The surface this binder covers is made of a largely hydrophobic helix face, a neighbouring strand, the acidic loop that joins them and a small part of another helix. It belongs to a Roadblock/LAMTOR2 domain-containing protein from Roseovarius, and the binder is a nanobody (VHH) of 123 residues.

Target sequence: MNIAEYLDQMRRDIPDCSLVSFGDLRTGLSLRASAADPLRQDQLEEILQHAAFTFSVSDALAATGETETADQQSAIVARPQGVLIFVRSPDEPSDVICCLCRDATAETRVVNGANKLFHGMAGGS

Starting nanobody: QVQLVESGGGLVQAGGSLRLSCAASGRTFSTYSMAWFRQAPGKEREFVAAVFRSGKTNYADSVKGRFTISRDNAKNTVFLQMNSLKPEDTAVYYCAAFKSSFRGRASVLEIYWGQGTQVTVSS

Here is the predicted structure of the unmutated complex.
């Protein structure tokens, strides 16, 4: 499987999605990205830093023991110009997909696409 | 959409007190849990306190007994009462509104951030 080709396919399959990127939460490196409009490396890294921060918040809230925060694989952050949707791999939690979409209705498609990539990497790479 | 504006930051001497406020506007405030986070220079943003929709509260160990979070749903406002302030409490304090929902077996965290308010504790 070619990751770059998969990210392009995923972006095209999600309505009103302008970015799908794959990166590493631990190092902060954006490894591959598919974008409708070109993004600078520092913009990709800023989005990834935002993902890392958001999951650190999610983990802190889960540690409180509240049942509403259990099993935090994905997160949505609202912005004035759309939403960021983050999905981390259940098998390798440093692996993350970051998407920029018009609104939160994209969430199910983003989660499904990210999990298909992560599952393929674990089983067939 | 939820918009959050923090206020009440400033300069205070060690041992003193401050009360931070976070006013929320937009969609239904009462459907969100609220939290405070802080970020000191050269450090990562850290959890301070949360008040959940249920009214249950939770605090970071470093602030337990000194800080109190509360919310007023009628005024769409969350507060952080900070007592016995230490220089280590110096940071930008960020208000957050968050909600979790389940999509099958996975949960999704929806979160909104304020722009922050500076707190400086002098020795």
């Amino acid at each position: 499987m070619n990751i770059a080709e998969y990210l392009d396919q995923m972006r095209r399959d999600i309505p009103d999605c302008s970015l799908v990127s794959f990166g590493d939460l631990r190092t902060g490196l954006s490894l591959r990205a598919s974008a409708a409009d070109p993004l600078r490396q520092d913009q990709l890294e800023e989005i990834l830093q935002h993902a890392a921060f958001t999951f650190s918040v999610s983990d802190a809230l889960a540690a409180t023991g509240e049942t509403e925060t259990a099993d935090q694989q994905s997160a949505i952050v609202a912005r004035p110009q759309g939403v960021l949707i983050f999905v981390r791999s259940p098998d390798e939690p440093s692996d993350v997909i970051c998407c920029l979409c018009r609104d939160a209705t994209a969430e199910t498609r983003v989660v499904n696409g990210a999990n298909k990539l992560f599952h393929g990497m674990a089983g067939g790479s | 959409q939820v918009q959050l504006v923090e206020s009440g930051g400033g300069l205070v001497q060690a041992g003193g007190s401050l009360r931070l406020s976070c006013a929320a506007s937009g969609r239904t405030f009462s459907t969100y849990s609220m939290a405070w986070f802080r970020q000191a220079p050269g450090k990562e943003r850290e959890f301070v306190a949360a008040v959940f929709r249920s009214g249950k509260t939770n605090y970071a160990d470093s602030v337990k007994g000194r800080f109190t979070i509360s919310r007023d749903n009628a005024k769409n406002t969350v507060f952080l009462q900070m007592n016995s302030l230490k220089p280590e409490d110096t940071a930008v304090y960020y208000c957050a509104a968050f909600k979790s929902s389940f999509r099958g077996r996975a949960s999704v965290l929806e979160i909104y951030w304020g722009q922050g308010t500076q707190v400086t504790v002098s020795s």

All structures and outcomes here are computed by a structure prediction model rather than measured, and real binding may differ. Residues are numbered sequentially along each chain, not by an antibody scheme.

At the start, the nanobody's framework residues F37, R45, F47 and W113 cover the target helix at F53, V57, A60 and L61. CDR2 meets the target's T64 and E66, while CDR3 runs alongside the target strand and bonds to its backbone. Each round mutates the current lead, the best nanobody so far, and is judged against it.

## Round 1: V108→T

Is V108→T, in CDR3, beneficial, detrimental or neutral? It is predicted to be highly beneficial, and the variant becomes the current lead.

The valine rests against the target's A75, I76 and E107. Threonine, nearly the same shape, keeps those contacts and adds hydrogen bonds to the target's S74 and E107. Elsewhere, the binder's S107 gains a backbone bond to the target's Q73, and R103 no longer lies against the target's E107. The likely lesson is that a partly polar site rewards a hydroxyl where a methyl group offered no bond.

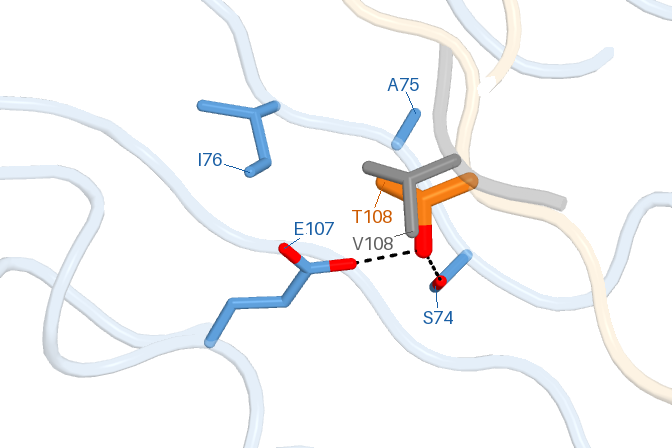
V108→T beside the target's S74, A75, I76 and E107, with the old side chain in gray, the new one in orange and target residues in blue. In every panel, a dashed line is a polar contact in that particular model; the text counts only contacts that most of the models share.

## Round 2: N58→S and L109→Y

Are N58→S in CDR2 and L109→Y in CDR3 likely to strengthen binding together? No, they are predicted to weaken it greatly, and both are dropped.

In the current lead, the binder's N58 touches the target's T64. L109 sits against the target's S58 and A75 while its backbone bonds to S74 and I76. The variant cannot be placed reliably on the target, so there are no new contacts to read, and this round alone cannot divide the blame.

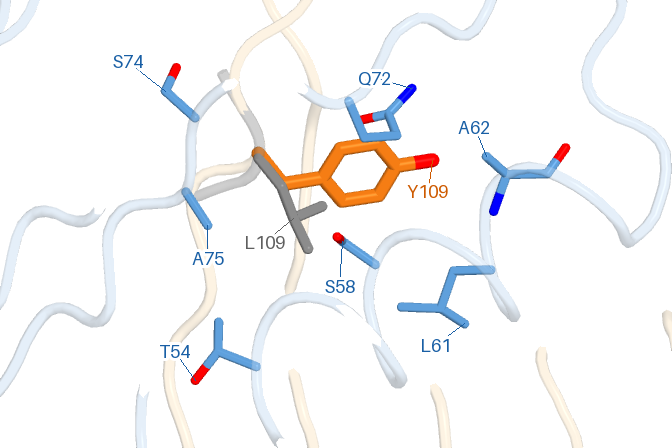
L109→Y with the surrounding target residues, including S58, L61, S74 and A75.

## Round 3: S100→I

Does S100→I, in CDR3, send binding up, down or leave it flat? Predicted binding goes up, and the mutation joins the current lead.

The serine forms a hydrogen bond with the target's Q72. Isoleucine gives that up and only grazes the target's L61 and T67, while the binder's R105 gains a salt bridge with the target's D71. Such light contact hardly explains the gain by itself, so the benefit may come from how the CDR3 loop settles.

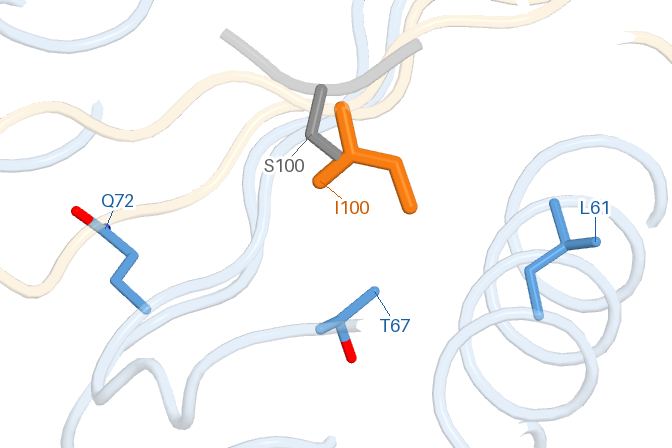
S100→I with the target's L61, T67 and Q72.

## Round 4: L109→I

Is binding stronger or weaker with L109→I? It is modelled as much weaker, so leucine stays.

Isoleucine meets the same target residues, S58 and A75, and keeps the backbone bonds to S74 and I76. The contacts therefore do not explain the loss. One possibility is that this spot between the target's helix and strand is sensitive to shape, and a side chain that branches next to the backbone fits it poorly.

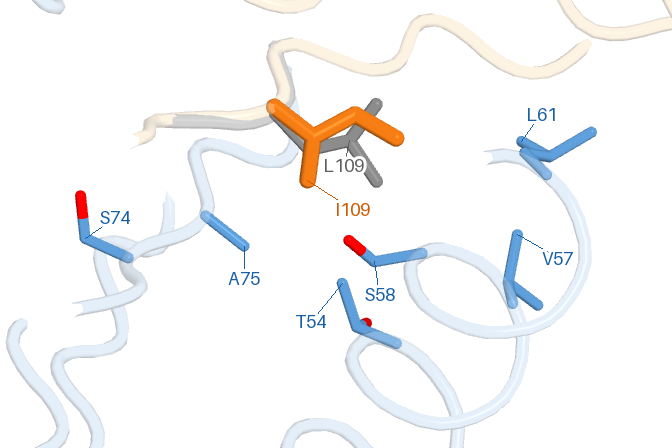
L109→I among target residues including V57, S58, L61 and A75.

## Round 5: R103→Q

Will the nanobody gain or lose affinity with R103→Q, in CDR3? It is expected to lose a great deal, and the mutation is set aside.

In the current lead, R103 forms a hydrogen bond with the target's T108, next to the acidic E107. With glutamine, the model finds no dependable arrangement of the complex. Glutamine can also form hydrogen bonds, but it is shorter and uncharged, which suggests that reach or positive charge matters here.

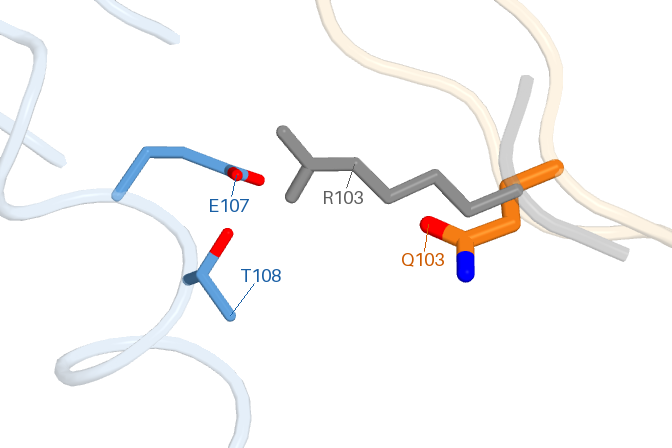
R103→Q with the target's E107 and T108.

## Round 6: K56→I

How does K56→I, in CDR2, affect the favourability of binding? The computed favourability goes down, and the current lead keeps its lysine.

K56 lies against the target's E66, whereas isoleucine makes no lasting contact with the target. A long, positively charged side chain plausibly suits this acidic loop better than a short hydrophobic one.

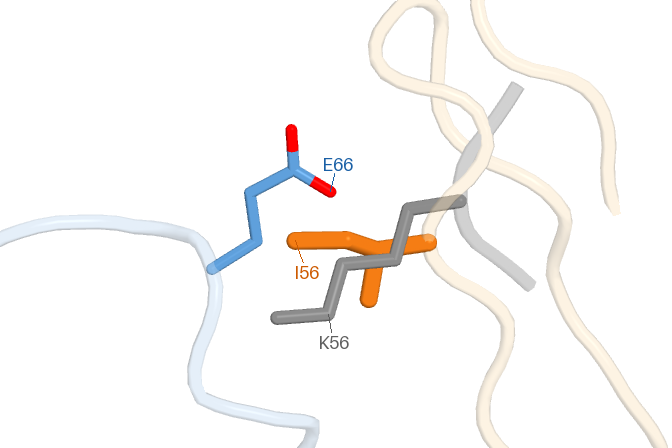
K56→I with the target's E66.

## Round 7: K56→G and F98→P

Do K56→G in CDR2 and F98→P in CDR3 help, harm or make no difference? The pair is predicted to do severe harm, and neither is kept.

The mutations remove the lysine that meets the target's E66 and the ring that covers its L61, and the variant's position on the target becomes uncertain. Glycine loosens a backbone, while proline constrains it and cannot donate a backbone hydrogen bond. Either change, or both, could be responsible.

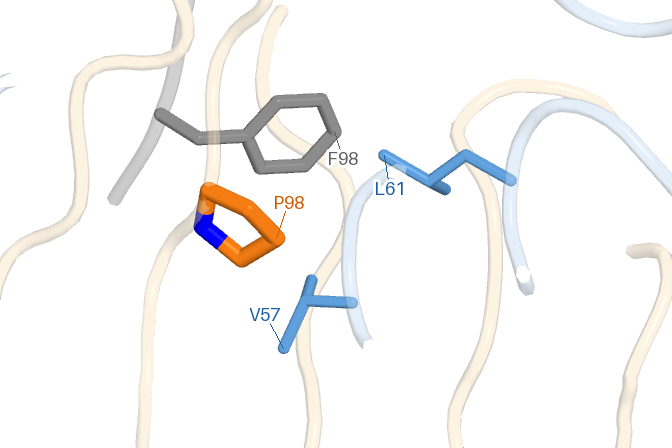
F98→P with the target's V57 and L61.

## Round 8: Y112→N

Is Y112→N, at the end of CDR3, likely to tighten binding? No, it is predicted to loosen it considerably, so tyrosine remains.

Y112 leans on A78 of the target strand. Asparagine holds no consistent contact with the target, and a new hydrogen bond from the binder's S54 to the target's E66 does not compensate. A broad ring probably covers the small, nonpolar alanine in a way that a short amide cannot.

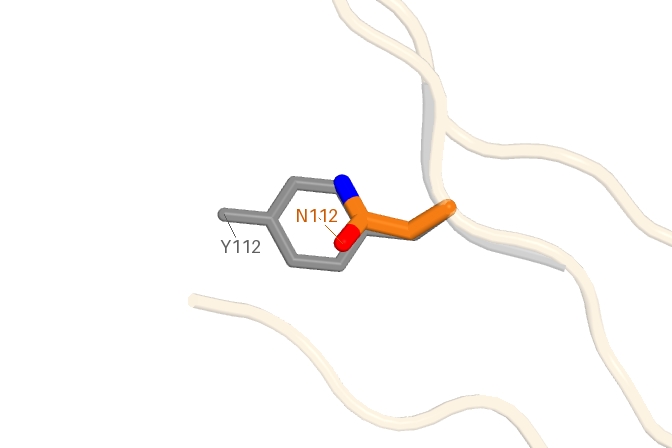
Y112→N, with the old binder laid onto the new pose and no target residue close enough to be drawn.

## Round 9: R103→S

With R103→S, does binding rise, fall or stay level? It falls steeply in the prediction, and the current lead is unchanged.

Serine loses the arginine's hydrogen bond to the target's T108 and finds no stable partner on the target. The binder's I111 also loses its backbone bond to the target's A78. As with glutamine, polarity alone seems insufficient without arginine's length or charge.

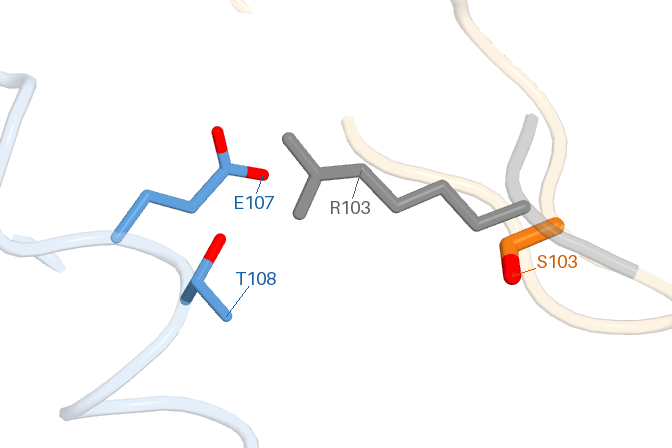
R103→S with the target's E107 and T108.

## Round 10: F98→I

Does F98→I make for stronger or weaker binding? The model predicts far weaker binding, so phenylalanine is retained.

Where the ring sits against the target's L61, isoleucine only brushes V57 and L61. The binder's F52 and I100 gain contact with L61, and F37 with the target's F53. However, F47 loses L61, and the binder's T108 and I111 no longer rest on the strand's S74 and V77. The ring appears to fill a space that a smaller hydrophobic residue cannot, which would also fit the proline result.

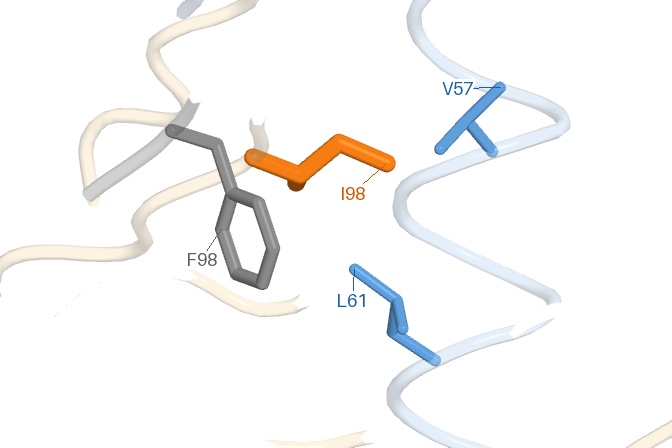
F98→I with the target's V57 and L61.

## Round 11: L109→Y

Is L109→Y on its own likely to gain or lose affinity? It is predicted to lose heavily, and leucine stays again.

No trustworthy binding arrangement emerges to replace leucine's fit against the target's S58 and A75. Tyrosine may simply be too large for the space. This mutation could account for round 2 by itself, which leaves the effect of N58→S unknown.

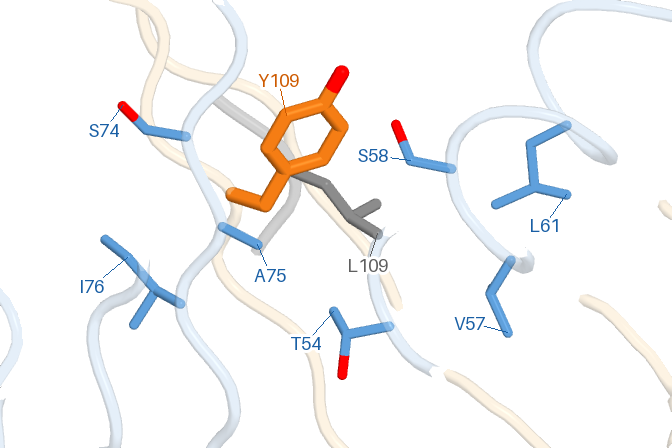
L109→Y, with the variant laid onto the earlier design's pose, near target residues including S58, L61, S74 and A75.

## Round 12: F102→Y and E110→T

What do F102→Y and E110→T, both in CDR3, do to the favourability of binding? The computed favourability goes up, and both enter the current lead.

F102 contacts E68 and A70 in the target loop. Tyrosine lies against T67 and E68 instead and adds a hydrogen bond to the backbone of E68. At binder position 110, glutamate and threonine alike only skim the target's I76, though the swap removes a negative charge near an acidic target. Either effect could help, and neither mutation is tested alone.

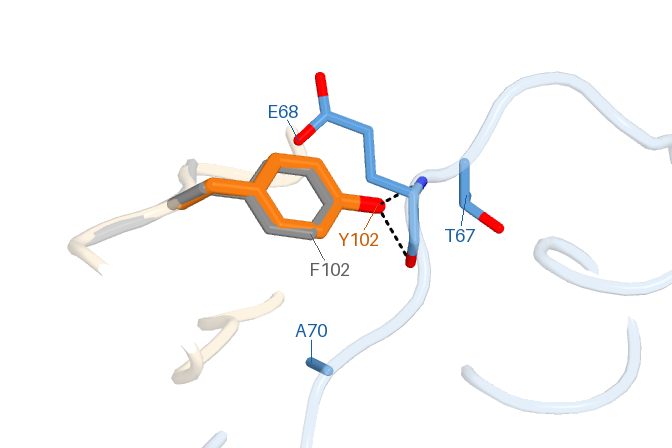
F102→Y with the target's T67, E68 and A70.

## Round 13: A35→Y and S107→L

Are A35→Y in CDR1 and S107→L in CDR3 beneficial, detrimental or neutral as a pair? They are predicted to be strongly detrimental, and both are discarded.

Like the alanine, Y35 makes only faint contact with the target's L61. L107 keeps the serine's backbone bonds to the target's Q72 and S74 and adds contact with T67. The binder's F37, F98 and I100 pick up contacts, but F37 and F47 lose the target's L61, and N58 loses T64. The added bulk may shift the binder on the helix, though neither mutation can be singled out.

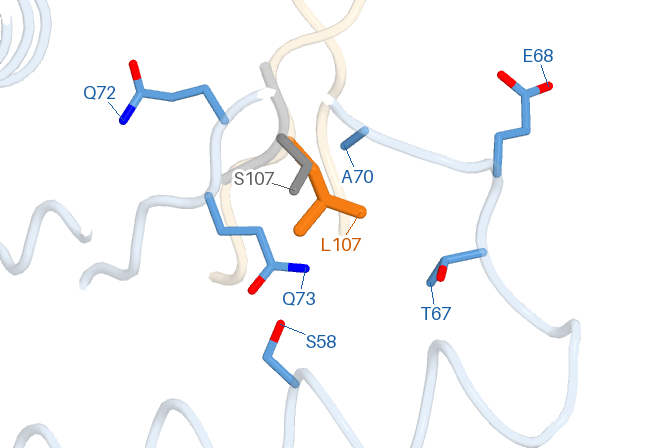
S107→L among target residues including T67, E68, A70 and Q72.

## Round 14: S107→V

Can S107→V be expected to strengthen binding? No, predicted binding is much weaker, and serine is kept.

Valine presses against the target's D71 and Q72, and its backbone bonds to Q73 and S74 rather than Q72 and S74. The binder's T108 gains contact with the target's E107, but Y102 loses its hold on E68 and R105 loses its backbone bond to D71. A larger, nonpolar side chain here seems to unsettle CDR3 along the target loop, and the leucine result is compatible with that.

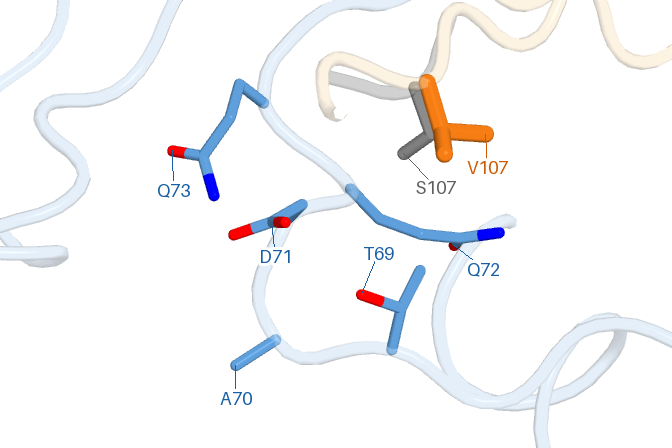
S107→V beside target residues including D71, Q72 and Q73.

## Round 15: N58→L

Does binding move up, down or not at all with N58→L, in CDR2? It moves down in the model, so asparagine stays.

Both side chains touch the target's T64, and the differences lie elsewhere. The binder's I100 and L109 gain contact with the target's L61 and V57 respectively, but F37 and F47 lose L61, and F52 loses T64. Leucine may nudge these aromatic residues out of their fit on the helix.

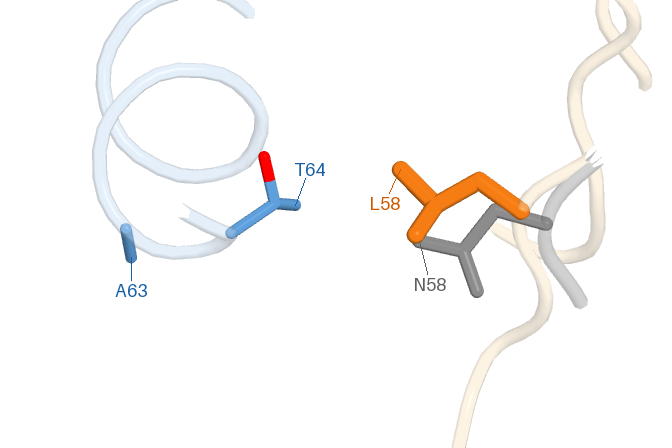
N58→L with the target's A63 and T64.

## What this target wants

The best design overall is the one from round 12, carrying V108→T, S100→I, F102→Y and E110→T. It is predicted to bind far better than the starting nanobody, and its interface is modelled with confidence.

Final nanobody: QVQLVESGGGLVQAGGSLRLSCAASGRTFSTYSMAWFRQAPGKEREFVAAVFRSGKTNYADSVKGRFTISRDNAKNTVFLQMNSLKPEDTAVYYCAAFKISYRGRASTLTIYWGQGTQVTVSS

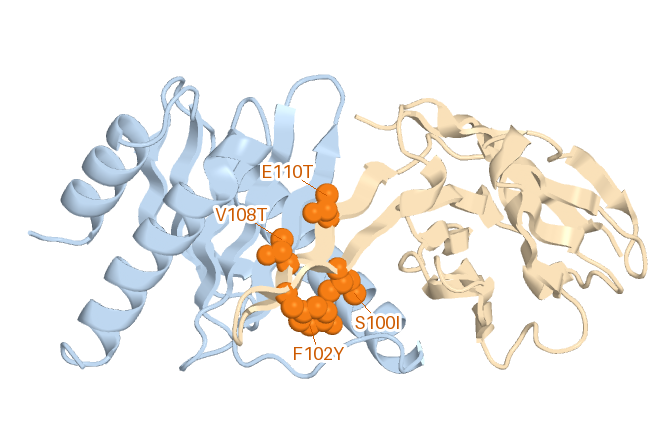
The whole final complex, with the target in pale blue, the binder in pale orange and the side chains that differ from the start as orange spheres.

On the target helix, the predictions favour aromatic cover. The binder's F37, F47, F98 and W113, with R45, shield the target's F53, V57 and L61, while F52 and N58 meet T64. Of the aromatic residues there, only F98 is varied, and it appears to need its ring.

Along the target strand, they favour backbone pairing through the binder's S107, L109 and I111. The preferred side chains are a small serine at 107, a threonine at 108 that bonds to the target's E107, leucine at 109 and a tyrosine at 112 to cover the target's A78.

Around the acidic loop, the favoured design has R105 in a salt bridge with the target's D71 and isoleucine at 100. It also has Y102 bonded to the backbone of the target's E68, a mutation supported only jointly with E110→T. K56 and R103 are not among the final contacts, yet every earlier variant replacing them fares worse, so these long, positive side chains are best kept.

The predictions argue against shrinking F98 or Y112, reshaping L109, and putting hydrophobic side chains at binder positions 56, 58 or 107. The mutations they favour all lie in CDR3 and leave its pairing with the target strand in place.